Mutations in a nanobody modelled against a DUF1653 protein

Target, a DUF1653 domain-containing protein from Katanobacteria: MSHTSQEELQSRIHDACQRVDVSATYFHYKDIDRLKPYKIVSIALDEATEEVCVVYQAQYGERLTWIRTVQDFCSNVEVENVELARFSR

Starting nanobody (VHH): QVQLVESGGALVQPGGSLRLSCAASGFTSPIDIMRWYRQAPGKEREWVAGMNVVVGMKSYEDSVKGRFTISRDDARNTVYLQMNSLKPEDTAVYYCNVEAGGEYWGQGTQVTVSS

Here is the predicted structure of the unmutated complex.
């Protein structure tokens, strides 16, 4: 059973909102021509892990809705010795 | 039967303009993205411009920004590439590319920019 207070959880959500602009359009690093935008649906807590997650929706294809932790969403990836943001504005 | 038909390629002087067209027909899945690529002799095919037709977003390769404009006829599945201030380095075969449940290519149209 987690002992994390609601104040601490709210702080984590606030920190996530400083890292993820919920009004912005984001692009995955593999989308070279930037024609596959994602919009942010919400910032949410994973009930089991208490991790803060980003819920985002593809604005292309079947318009699937995806989830990642904020840590993973905001992480960098290395492609051929170049460090890129996994998702960028 | 799915078809992509490019037209409008021609010989033009530097500084001139051309408008390319790509007529799409026979698609059973909704078209999501329409793109232009080009391939110069001895070079790899490169992306030039694209349009997400669902949300109206457009994107351009850096060397053509401000000179080329992608557009769509709302009444038809036709995409255009307006090319202004043409340079010799724009000489290439231009290909239409459509993403609609799968990826589809046209046969290309030749653009030559020469004095």

Residues are numbered sequentially along each chain, not by an antibody scheme. The structures and binding outcomes described here were all predicted in silico, and none was measured.

The site consisted mainly of two target loop segments, D33 to P37 and Q59 to R63, with F27 on a strand. In the nanobody's CDR1, D32 hydrogen-bonded to the backbone of target G61, I33 lay against target L35 and K36, and R35 formed a salt bridge with target D33 while sitting near the like-charged K36. Framework W47 also rested on target D33. In CDR2, N52 hydrogen-bonded to the backbone of target L35 and Q59, M57 covered target F27 and P37, and S59 bonded to the backbone of target D33 and contacted L35. In CDR3, E99 paired with target K36.

Each step mutated the nanobody and was compared with the working design, the best one up to that point, which was initially the starting sequence.

Step 1. D32->I was predicted to impair binding. The CDR1 aspartate had hydrogen-bonded to the backbone of target G61, which the hydrocarbon side chain of isoleucine cannot do. The variant could not be placed reliably on the target, so the loss of that bond was only an inferred cause.

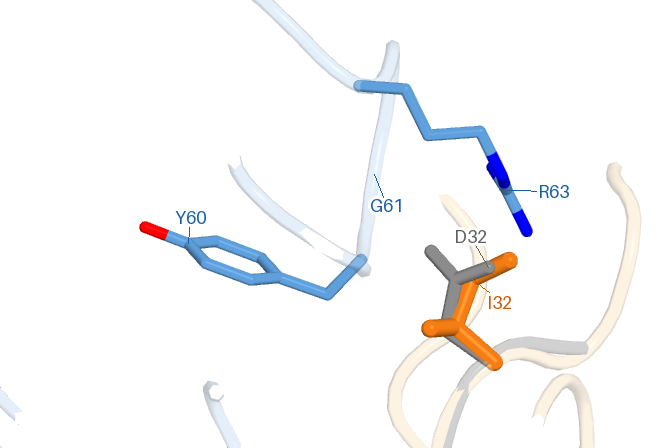
D32->I laid onto the earlier pose near target Y60, G61 and R63, with the old side chain gray, the new one orange and target residues blue. Throughout, dashed lines are the polar contacts of just the one model drawn; some don't hold up in repeat predictions, and the text doesn't count them.

Step 2. With G50->S + S59->N, computed binding fell sharply, and no dependable pose emerged. In CDR2, G50 had only grazed target L35, while S59 had contacted L35 and bonded to the backbone of target D33. Both mutations added bulk and may have crowded this loop, but their effects could not be separated.

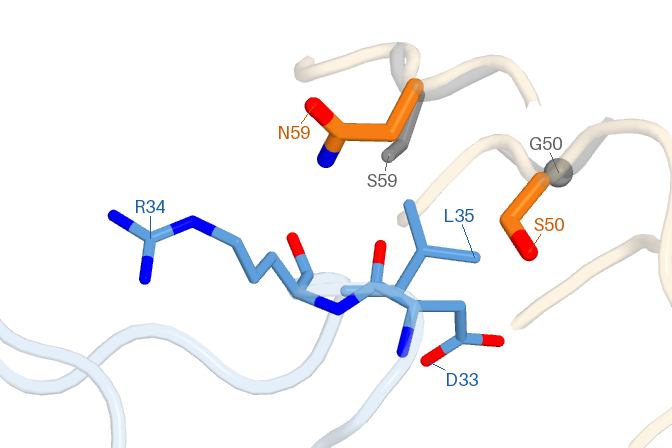
G50->S + S59->N superimposed on the earlier pose, with target D33, R34 and L35.

Step 3. R35->E + G50->W was far inferior by the score. Glutamate removed the like-charge pairing with target K36, but replaced the salt bridge to target D33 with a potential repulsion. Tryptophan put a large ring where glycine had sat beside target L35. Either could explain why the variant had no clear placement.

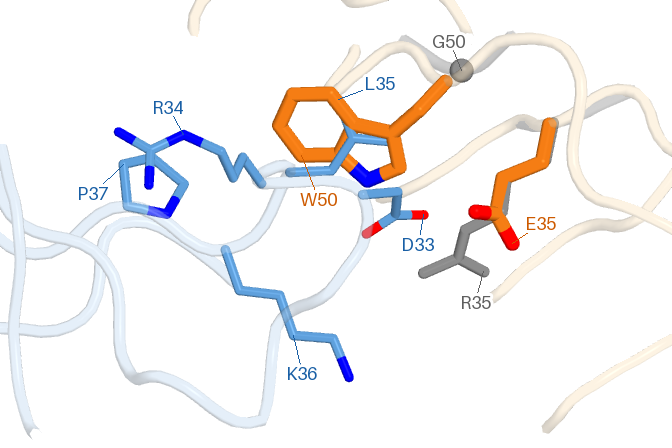
R35->E + G50->W laid onto the earlier pose, with target residues D33 to P37.

Step 4. D32->M + V55->I was predicted to diminish binding greatly. Methionine was poorly suited to replace the aspartate's hydrogen bond to target G61, and isoleucine enlarged a CDR2 residue that had only brushed target P37 and Q59. The resulting pose was too uncertain to show what either side chain did.

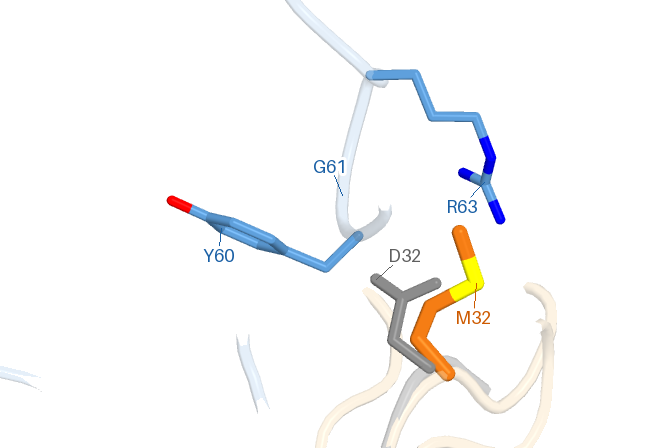
D32->M overlaid on the earlier pose, beside target Y60, G61 and R63.

Step 5. R35->H lowered computed binding and left the docking uncertain. Histidine is shorter than arginine and mostly neutral, so it probably could not maintain the salt bridge to target D33. That bridge appeared to be worth more than any relief from having less positive charge near target K36.

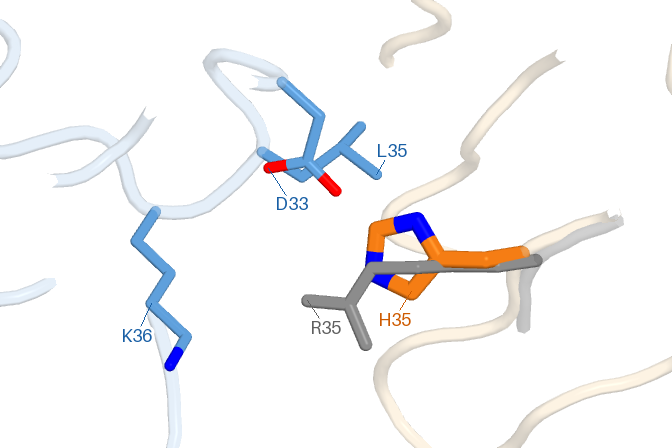
R35->H laid onto the earlier pose, with target D33, L35 and K36.

Step 6. D32->S + G50->T was predicted to impair binding severely, with no trustworthy pose. Serine is polar but lacks the reach and charge of the aspartate that had met target G61, and threonine added a branched side chain near target L35. All three variants that replaced G50 had fared badly, although each also carried a second mutation.

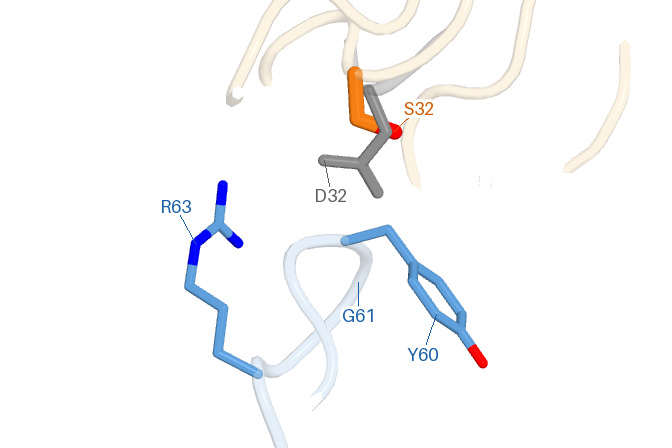
D32->S superimposed on the earlier pose, near target Y60, G61 and R63.

Step 7. S59->Y was inferior by the score. The small serine had bonded to the backbone of target D33 while fitting against L35. Tyrosine carries its hydroxyl much farther out, on a bulky ring, and presumably could not do both, though its own contacts were not established. The starting sequence remained the working design.

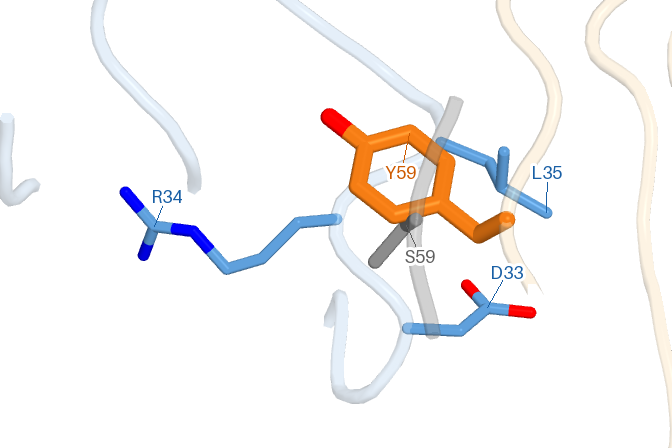
S59->Y with target D33, R34 and L35.

Step 8. M51->L was predicted to improve binding and entered the working design. This CDR2 position made only marginal contact with target L35, as either methionine or leucine. The new contact appeared elsewhere, between nanobody V54 and target Y60, suggesting that leucine acted indirectly by adjusting how CDR2 sat.

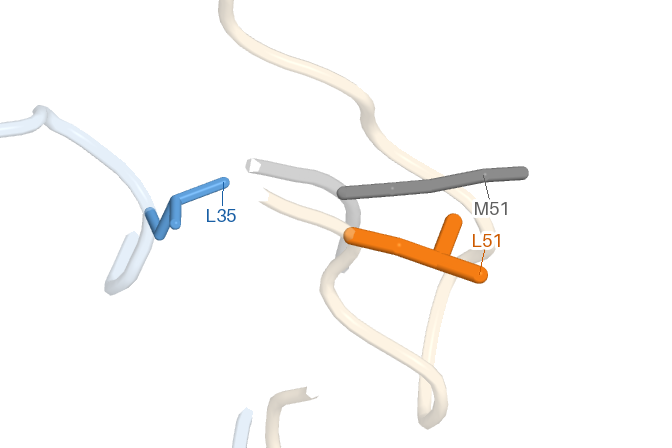
M51->L with target L35.

Step 9. V54->G + M57->L raised computed binding, and both CDR2 mutations were carried forward. Glycine gave up the valine's contacts with target Y60 and R63, while nanobody D32 gained contact with Y60. Leucine kept the methionine's nonpolar contacts with target F27, L35 and P37. Removing the valine may have let CDR1 settle closer, or the less flexible leucine may have suited the patch better; neither mutation was tested alone.

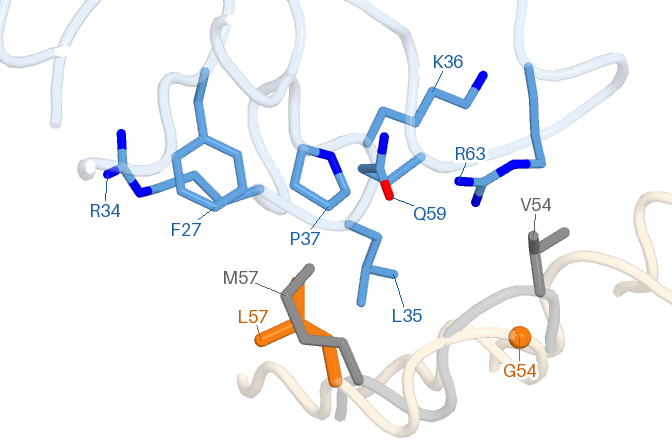
V54->G + M57->L among target F27, R34 to P37, Q59 and R63.

Step 10. L57->W + K58->W was predicted to diminish binding markedly. At position 57, tryptophan kept target F27 and reached T25, but lost L35 and P37. Position 58 stayed at the fringe of target L35. The large ring at 57 may have fitted the loop surface poorly, although the second tryptophan could also have contributed.

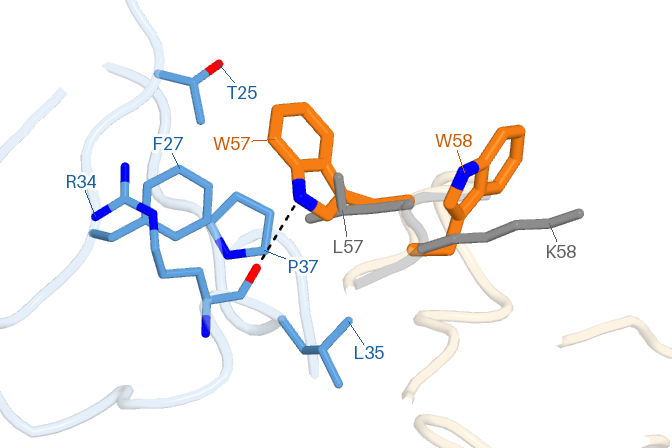
L57->W + K58->W with target T25, F27, R34, L35 and P37.

Step 11. V55->I + G101->L was predicted to boost binding, and this variant became the working design. With one more carbon, I55 sat firmly against target P37 and Q59, which valine had only skimmed, while nanobody L57 lost contact with target F27. Position 101 in CDR3 had no persistent target contact before or after. The contacts pointed to I55, but an indirect effect of L101 could not be excluded. The result also suggested that D32->M had been the main liability in step 4.

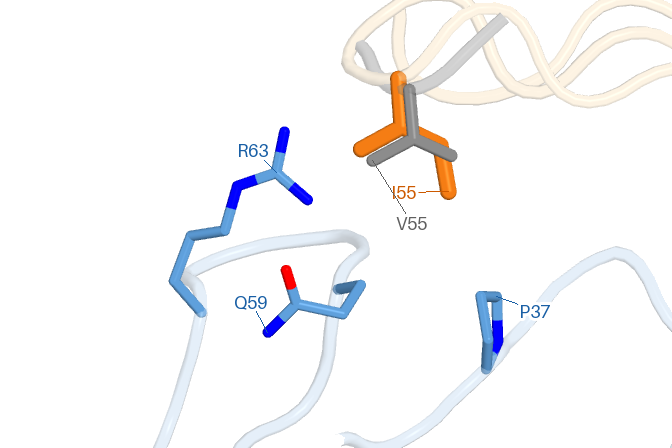
V55->I with target P37, Q59 and R63.

Step 12. L51->K + N52->A sent computed binding far down. Alanine touched target L35 but lost the asparagine's hydrogen bonds to the backbone of L35 and Q59, and nanobody D32 lost contact with target Y60. Lysine, like leucine, hardly met L35, though its charge might have disturbed a normally inward-facing position.

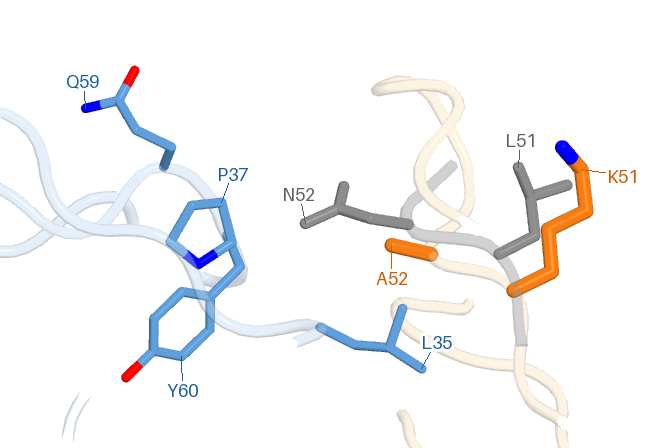
L51->K + N52->A with target L35, P37, Q59 and Y60.

Step 13. N52->S was much inferior by the score. Serine contacted target L35 and kept the bond to its backbone, but the bond to target Q59 disappeared, as did the contact between nanobody D32 and target Y60. This single mutation suggested that the asparagine amide, able to both donate and accept hydrogen bonds, mattered because it linked the two target loops.

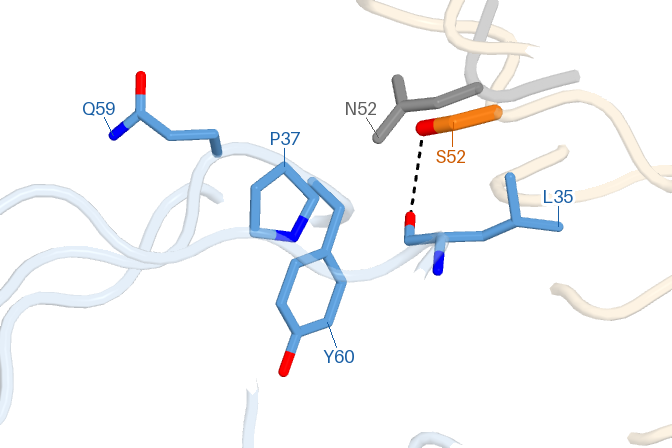
N52->S with target L35, P37, Q59 and Y60.

Step 14. N52->Q + S59->A was predicted to impair binding heavily, and the complex had no reliable arrangement. Glutamine retained an amide but extended it by one carbon, possibly out of register with the backbone of target L35 and Q59. Alanine removed the hydroxyl available to the backbone of target D33. The blame could not be divided between them.

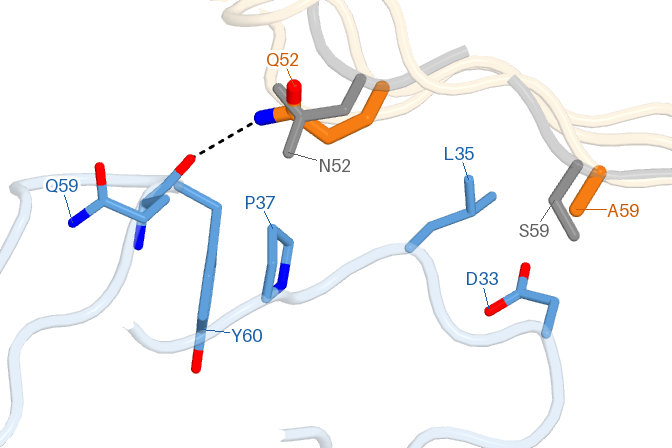
N52->Q + S59->A with target D33, L35, P37, Q59 and Y60.

Step 15. With D32->L + L101->T, computed binding dropped steeply and the pose became uncertain. Leucine resembles aspartate in shape and might still have lain against target Y60, but its side chain could not hydrogen-bond to G61. Since L101 had made no lasting target contact, position 32 was the likelier cause, in line with its earlier substitutions.

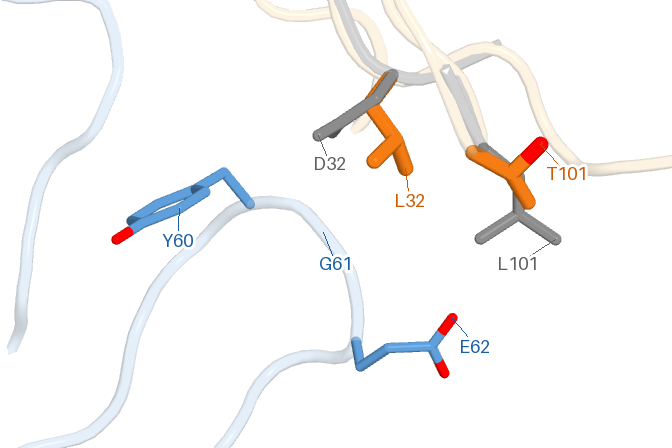
D32->L + L101->T laid onto the earlier pose, with target Y60, G61 and E62.

Step 16. K58->R left predicted binding essentially unchanged and was not adopted. Both side chains are long and positively charged, and both made only glancing contact with target L35, consistent with a peripheral role for this CDR2 position.

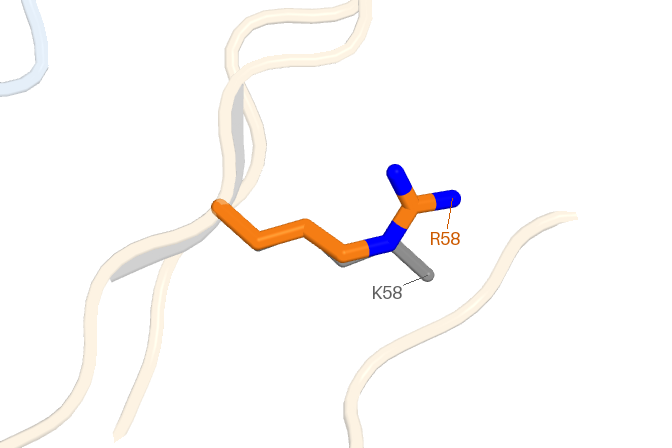
K58->R, with no target residue close enough to be drawn.

The best design overall came from step 11 and carried M51->L + V54->G + V55->I + M57->L + G101->L. It was far superior to the start by the score, although its predicted interface was only moderately confident.

Final sequence: QVQLVESGGALVQPGGSLRLSCAASGFTSPIDIMRWYRQAPGKEREWVAGLNVGIGLKSYEDSVKGRFTISRDDARNTVYLQMNSLKPEDTAVYYCNVEALGEYWGQGTQVTVSS

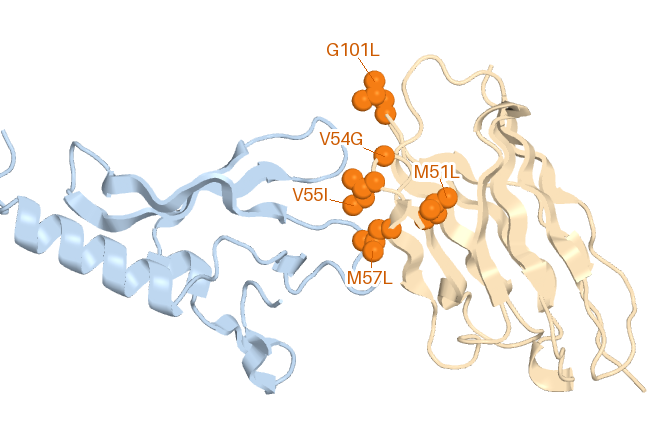
The whole final complex, with the target pale blue, the nanobody pale orange and side chains that differ from the start as orange spheres.

Against this target, the predictions favored polar side chains of the right length to meet exposed loop backbone: nanobody D32 for target G61, N52 for target L35 and Q59, and S59 for target D33. They also favored arginine at nanobody position 35, paired with target D33. The contacts of nanobody I33 with target L35 and K36, W47 with target D33, and E99 with target K36 were present in both the first and final designs, but these positions were never varied.

Around that polar core, the predictions favored medium-sized aliphatic residues in CDR2, with I55 against target P37 and Q59, L57 against target L35 and P37, and L51 in an apparently supporting role. Glycine at 54 and leucine at 101 were compatible with the best design, and position 58 accepted lysine or arginine. The predictions disfavored nonpolar residues at 32, a shorter side chain at 52, loss of the positive charge at 35 and tyrosine at 59. On the weaker evidence of paired mutations, they also argued against any side chain at 50, glutamine at 52, and tryptophans at 57 and 58.